User: What is the target, and where does the binder sit?

Expert: It is bacterial phosphoribosyl-AMP cyclohydrolase, an enzyme of histidine biosynthesis. The site spans strands, loops and helical segments. Every structure and binding outcome here is computed, not measured.

User: The target sequence is: MIVSHSHSDLAERYPPGSITQVVRWNDAGLVPVVTHDQRTGEVLMVAHANADALGRTLATSLATYFSRSRGGLWLKGTTSGDVQVVREVRVDCDGDVLLYLVEADGPACHTGRRSCFSWRVDDDASVHCDRPVLARMISSLLSPESPS

The starting minibinder, with 72 residues and two helices, is: QADAPFNYEEVRAQYRRFRRMLRRRYARMRRENPGASAAAIERRFRRYVRRPFRRFIQRIEERAERRRRRRQ

The predicted pose of the binder on its target:
């Protein structure tokens, strides 16, 4: 028996309101999301969205994700104030990945770094972190640098 | 018709205004508690920010809903 893995590429155009049907949700009703710094081009993080998270993102321009470990829907930056204002959403060529292009002033990573991709694999296969921890939005409001 | 699900510039401006408001509230909290340590003021402020931040999010959601209704 030959197992066929066929995926249709997206059409070039879909009418307004089609996005939930355009996205190819996995068996858990999720799609991966790659979040990209619209200013610098840096990949910041990867997470997941369900249909509700995507709908909230589109309606509010505030990046919203879905994570079982966080208890479901989570709007990025709710606790720290480091929200991600979404300029653009893109869908990949076969509909199974989303790209969020965001403006985000603070860290995107829970480690406090700009990007979750802060550990480099070196030529000798060793691994090291080469990115600094940044101030979070709420902490930056408290900084003496604000009055300076 | 101009049907833009995103209102990036409006939401960006609202977020920047919200940050300015929080900065003013922090400055007031410092003035009203001159003997408190910086760490104590920071802990108090982080607790206080939670409700204003939820209201900020709610306001954005309500404006998005009103935009959808007017375009119907």
């Amino acid at each position: 028996m030959i197992v066929s893995h066929s995926h249709s590429d997206l059409a070039e155009r879909y009418p307004p309101g089609s996005i939930t049907q355009v996205v190819r949700w996995n068996d858990a009703g999720l799609v991966p999301v790659v979040t990209h710094d619209q200013r610098t081009g840096e990949v910041l993080m990867v997470a997941h969205a369900n249909a509700d998270a995507l709908g909230r993102t589109l309606a509010t321009s505030l990046a919203t994700y879905f994570s079982r470990s966080r208890g479901g829907l989570w709007l990025k930056g709710t606790t720290s104030g480091d929200v991600q204002v979404v300029r653009e959403v893109r869908v990949d060529c076969d509909g199974d990945v989303l790209l969020y292009l965001v403006e985000a002033d603070g860290p995107a990573c829970h480690t406090g770094r700009r990007s979750c991709f802060s550990w480099r694999v070196d030529d000798d296969a060793s691994v090291h972190c080469d990115r600094p921890v940044l101030a979070r939005m709420i902490s930056s409001l408290l900084s003496p640098e604000s009055p300076s | 018709q101009a049907d833009a699900p995103f209102n990036y510039e409006e939401v960006r401006a609202q977020y920047r205004r919200f940050r300015r408001m929080l900065r003013r509230r922090y400055a007031r909290m410092r003035r009203e508690n001159p003997g408190a340590s910086a760490a104590a003021i920071e802990r108090r402020f982080r607790r206080y920010v939670r409700r204003p931040f939820r209201r900020f999010i709610q306001r954005i959601e309500e404006r998005a809903e009103r935009r959808r209704r007017r375009r119907q």

What do the binder mutations Y15E and A64L do to affinity?

Expert: They reduce predicted affinity. In the baseline, the best design so far, Y15 on the first helix hydrogen-bonds to the backbone of target G81 and rests on V83. A64, on the second, touches target A59. Glutamate may suit that nonpolar valine poorly, but the variant has no reliable pose to check.

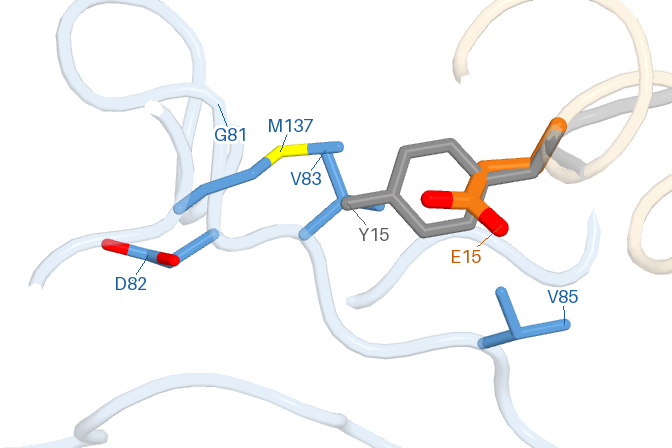
Y15E near target G81, D82 and V83, with the old side chain gray, the new one orange and target residues blue. Here and below, any dashes link polar atoms that lie close in one sampled model; some don't hold up in repeat predictions, and the text doesn't count them.

User: Are F53Y and I57M deleterious to binding?

Expert: Yes, they are predicted to be. On the second helix, F53 lies against target G77, T78, G81 and V83, and I57 against target L75. An added hydroxyl and a longer chain might fit badly, though the new placement is uncertain.

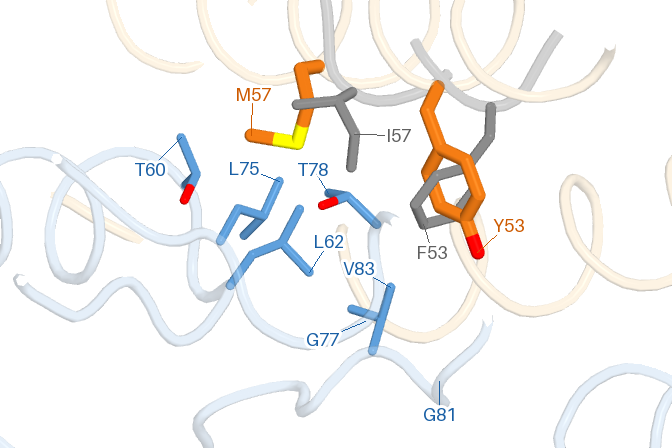
F53Y and I57M near target L75, G77, T78 and V83.

User: Is binding preserved with Y15R and I57Y?

Expert: Essentially, in the prediction, and the baseline stays. The pose shifts: R15 forms salt bridges with target D82 and D105, while Y57 keeps target L75 and hydrogen-bonds to target R56. Binder R16 loses its salt bridge to target E103, so gains and losses may cancel.

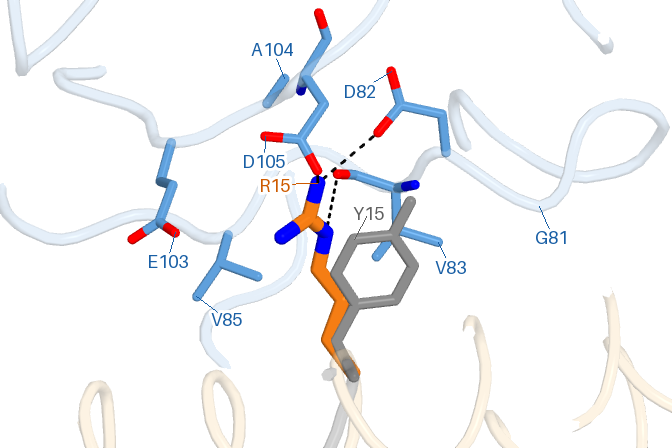
Y15R near target D82, V83 and D105.

User: Is binding gained or reduced with I60M and A64I?

Expert: Predicted binding is reduced. Second-helix I60 touches target T60 and L62, but methionine keeps only the threonine. I64 reaches target T60 as well as A59, which apparently does not compensate.

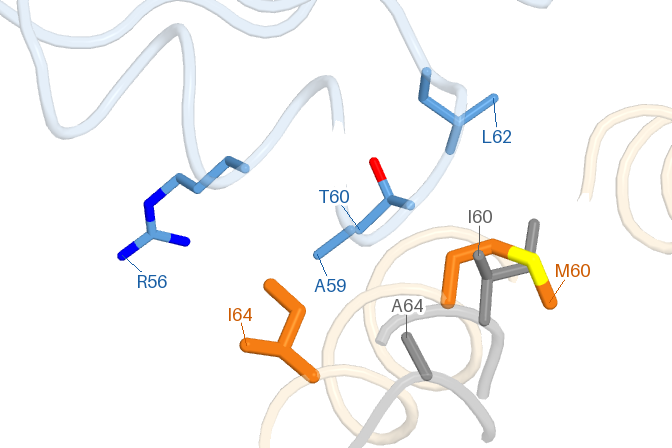
I60M and A64I near target A59, T60 and L62.

User: How do P5N and Y8F affect affinity?

Expert: They raise predicted affinity, making this design the baseline. P5, in the leading loop, only grazes target L58 and A59, and N5 has no stable contact. First-helix F8 keeps the tyrosine's packing on target V85, V86 and R87, and rests against E103 instead of hydrogen-bonding to it. The hydroxyl seems dispensable, but either mutation could explain the gain.

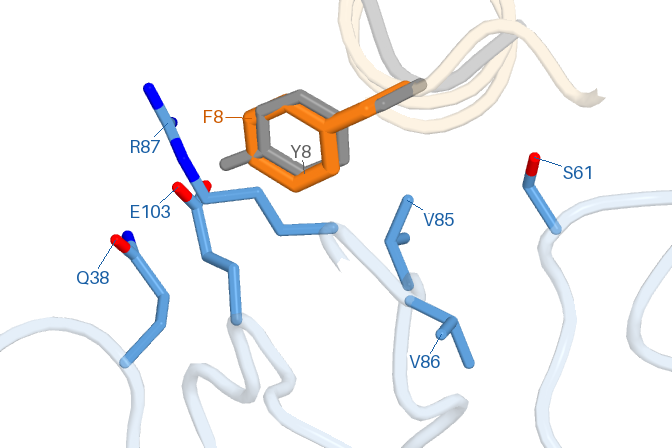
Y8F near target V85, V86, R87 and E103.

User: Do F8E and R23Y harm binding?

Expert: Yes, predicted binding falls sharply, with no dependable pose. F8E replaces a well-packed ring with a negative charge near target E103, a plausible repulsion. R23Y also alters a first-helix contact with target L141.

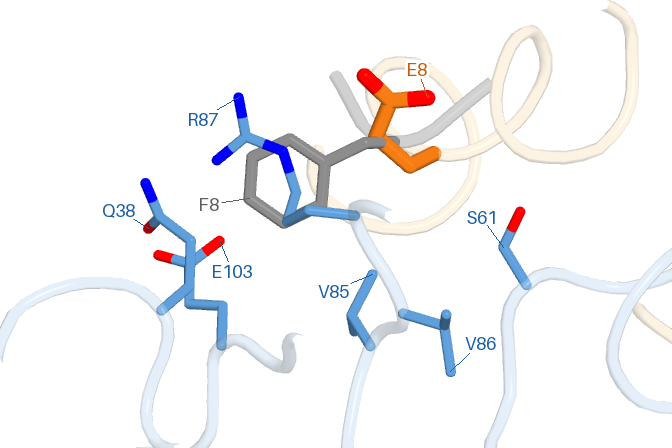
F8E near target V85, R87 and E103.

User: Does binding hold up with R12T and R46A?

Expert: No, it is predicted to weaken. First-helix R12 loses its salt bridge to target E103, and threonine merely brushes V85. Second-helix R46 packs against target I138 and hydrogen-bonds to S139, while alanine hardly reaches I138. Both replacements may be too short.

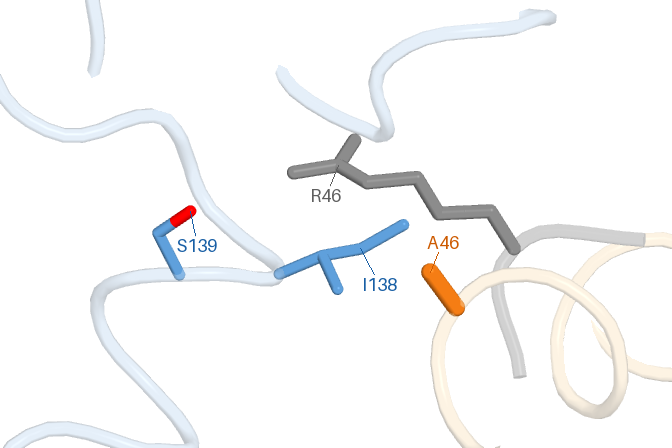
R46A near target I138 and S139.

User: Do N7S and I60L strengthen or weaken binding?

Expert: They weaken it in the model. Loop residue N7 only skims target S61, whereas serine hydrogen-bonds to it. L60 keeps target L62 but loses T60. Isoleucine's shape may matter, since neither methionine nor leucine touches both.

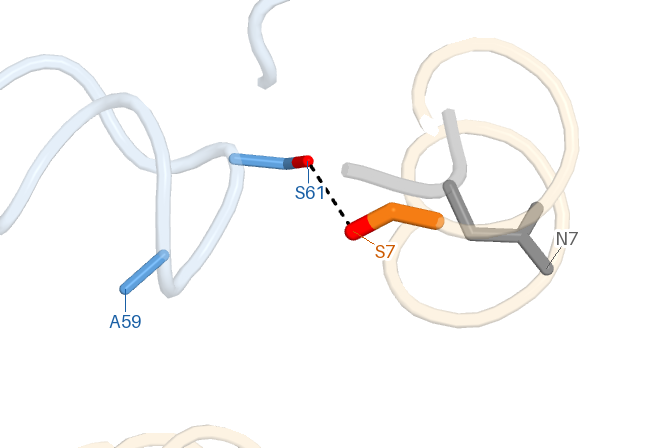
N7S near target A59 and S61.

User: What happens to affinity with R46K and F53M?

Expert: Predicted affinity is about unchanged, so neither is kept. K46 retains target I138 without the hydrogen bond to S139. M53 touches target G81 instead of G77, T78 and V83, while binder I57 picks up target T78. A ring at 53 appears unnecessary.

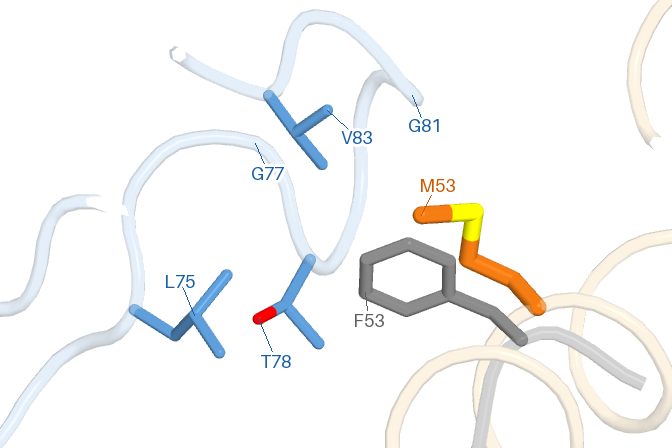
F53M near target G77, T78, G81 and V83.

User: Are Q1F and V11S detrimental?

Expert: Yes, to predicted binding. Neither residue at position 1 settles on the target. First-helix V11 nestles against target S61, L62 and V85, and serine trades that for a hydrogen bond to the backbone of target T60. Lost nonpolar packing is the likelier cause.

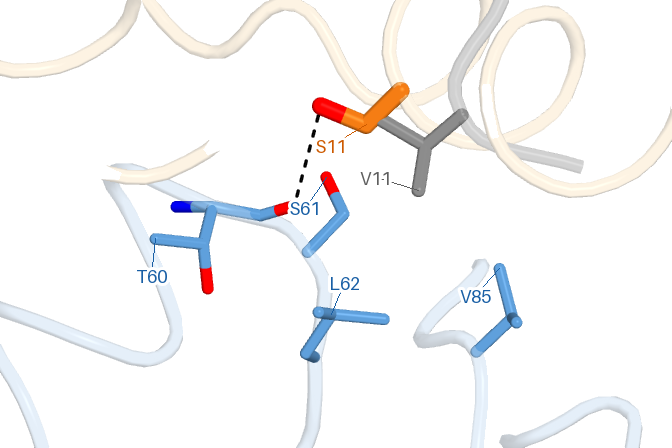
V11S near target T60, S61, L62 and V85.

User: Is binding retained with F6L and F8Q?

Expert: No, modelled binding drops. Loop residue F6 touches target L58, S61, V86 and V89, while leucine finds no lasting contact. Q8 hydrogen-bonds to target V86 and R87 but stops packing against V85 and E103. Binder R12 also approaches the like-charged target R87, and binder R16 loses its salt bridge. The new hydrogen bonds seem insufficient compensation.

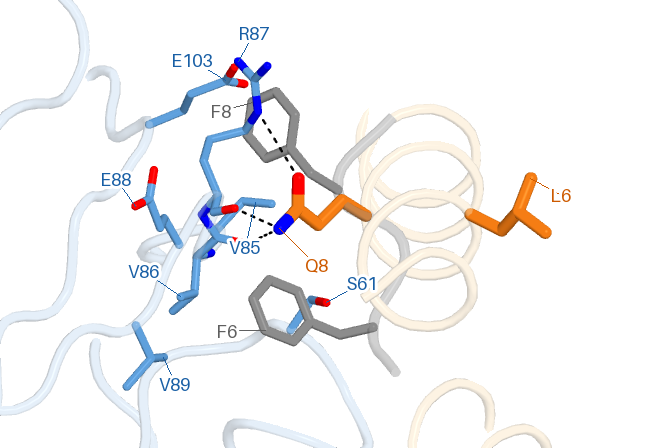
F8Q and F6L near target V85, V86, R87 and V89.

User: Is binding gained or lost with A64V and R68W?

Expert: Some predicted binding is lost. V64 touches target A59 just as alanine does, and W68 gives up the arginine's faint contact with it. These small contact changes do not explain the decline.

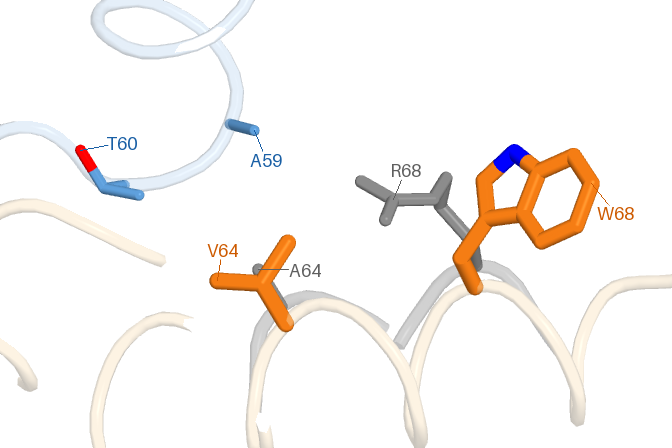
A64V and R68W near target A59 and T60.

User: What do F53S and I57V do to affinity?

Expert: They raise it in the prediction, and become part of the baseline. S53 leaves the ring's contacts, touching target T79 and hydrogen-bonding to the backbone of G81. V57 keeps target L75 and adds T78. The pose shifts, and binder Y15 switches its hydrogen bond from target G81 to D105. The smaller pair may let the helix settle better against this glycine-containing loop.

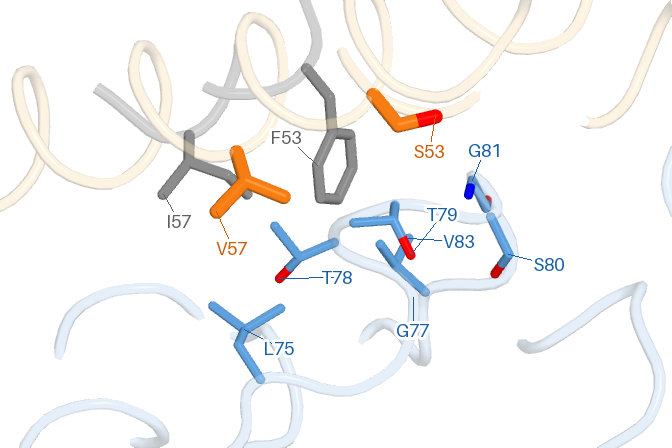
F53S and I57V near target L75, T78, T79 and G81.

User: Are F18R and F56Y deleterious?

Expert: Yes, severely, in the prediction. First-helix F18 lightly touches target G81, and second-helix F56 rests on target V83. Both mutations add polarity, perhaps disturbing the interface or the packing between helices, but no trustworthy pose emerges.

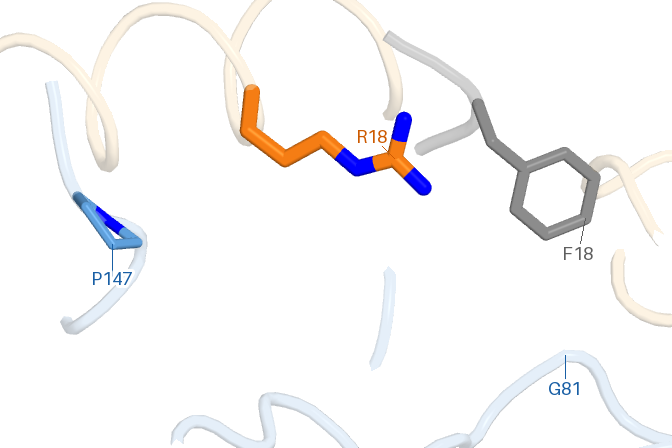
F18R near target G81, with the variant laid onto the earlier design's pose.

User: Is binding preserved with V11Q and R16M?

Expert: No, predicted binding is greatly reduced, and the placement is unresolved. V11Q puts a longer, polar chain where valine meets target S61 and L62. R16M removes the charge that pairs with target E103. Either could be responsible.

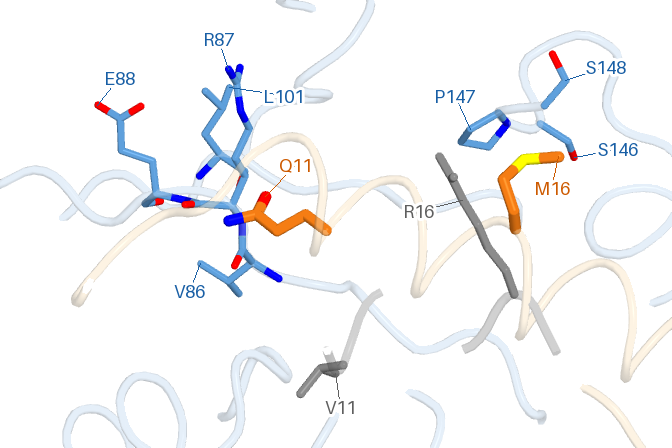
V11Q and R16M with target V86, R87 and E88, the variant laid onto the earlier design's pose.

User: Does binding rise or fall with F8L and F56I?

Expert: Predicted binding falls steeply, leaving no reliable pose. F8 covers target V85, V86 and R87, and F56 covers target V83. Both replacements are hydrophobic, so ring size or shape probably matters for at least one position.

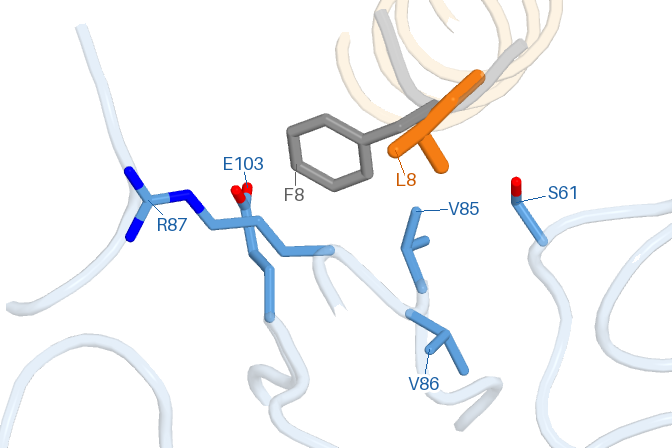
F8L near target V85, V86 and R87, with the variant laid onto the earlier design's pose.

User: How does affinity respond to R46N and R50H?

Expert: Predicted affinity stays about level, and the baseline stands. R46 no longer has a stable contact, and asparagine only grazes target R136. Second-helix H50 touches target T79 as arginine does. Neither positive charge seems essential here.

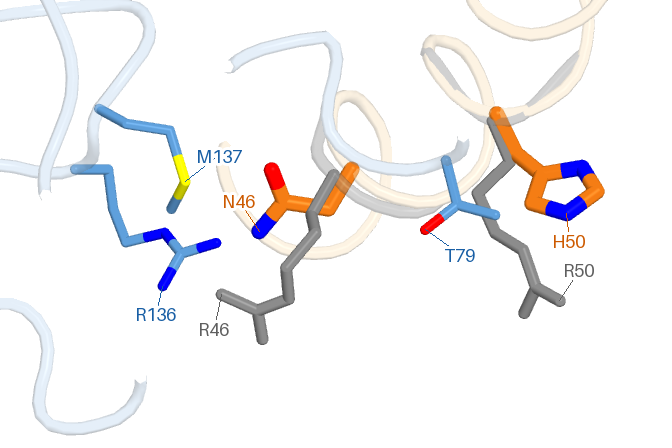
R50H and R46N near target T79 and R136.

User: Do N7W and Y26K hurt binding?

Expert: Yes, heavily, according to the model. N7 now hydrogen-bonds to target S61, where tryptophan may be too bulky. Y26K places a charged chain where a first-helix ring meets target L141. Without a credible pose, the cause is unclear.

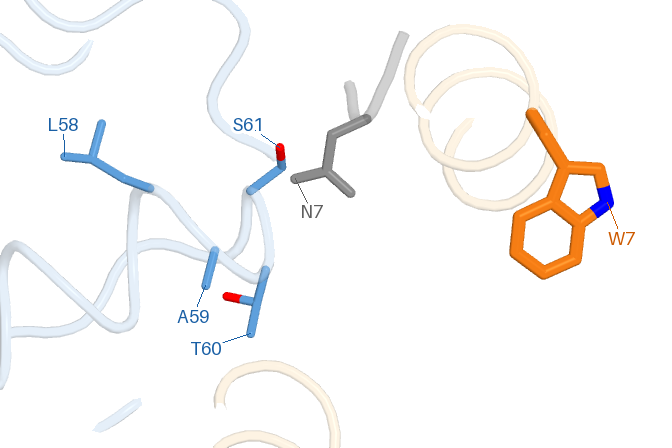
N7W near target T60 and S61, with the variant laid onto the earlier design's pose.

User: Is binding maintained with F6L and R12Y?

Expert: It is predicted to improve, and both are kept. F6 has no stable contact in the baseline, whereas L6 forms a backbone-to-backbone hydrogen bond with target A59, and binder N5 settles on target L58 and A59. Y12 packs against target V85 and E103, although the salt bridges from binder positions 12 and 16 disappear. Packing may outweigh those charges. F6L's different showing alongside F8Q suggests that context matters.

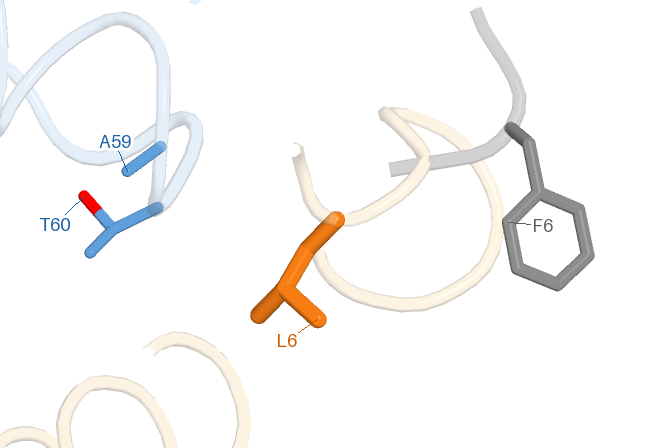
F6L near target A59 and T60, with the old binder laid onto the new pose.

User: Which design is best overall?

Expert: That one, carrying P5N, F6L, Y8F, R12Y, F53S and I57V. Its predicted binding is far better than the starting design's, and its modelled interface is confident.

Its sequence is: QADANLNFEEVYAQYRRFRRMLRRRYARMRRENPGASAAAIERRFRRYVRRPSRRFVQRIEERAERRRRRRQ

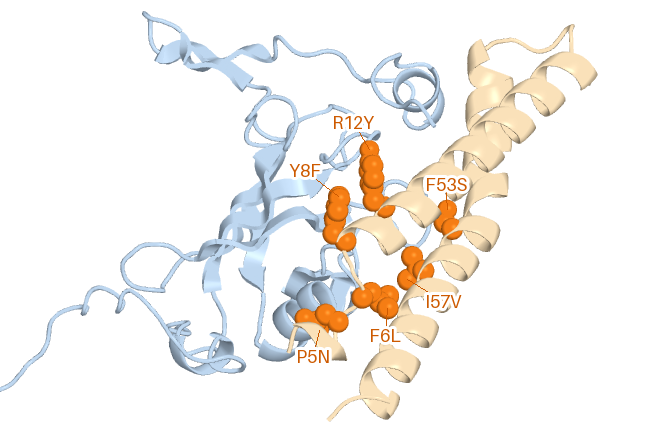
The final complex, with the target pale blue, the binder pale orange and side chains that differ from the start as orange spheres.

User: What does this target want from a binder?

Expert: Mutations come in pairs here, so individual preferences are inferences. On the first helix, the predictions favor rings at 8 and 12 over target V85 and E103, and compact, nonpolar V11 against target L62. Y15 and R19 supply polar contacts to target D105 and D82.

On the second helix, they favor small, polar S53 by the backbone of target G81, V57 against target L75 and T78, and F56 and I60 on target L62. Positions 46 and 50 look more tolerant.

The predictions argue against losing the ring at 8, adding polarity at 11, 18 or 56, replacing I60, or enlarging A64. Extra hydrogen bonds alone do not reliably make up for lost packing.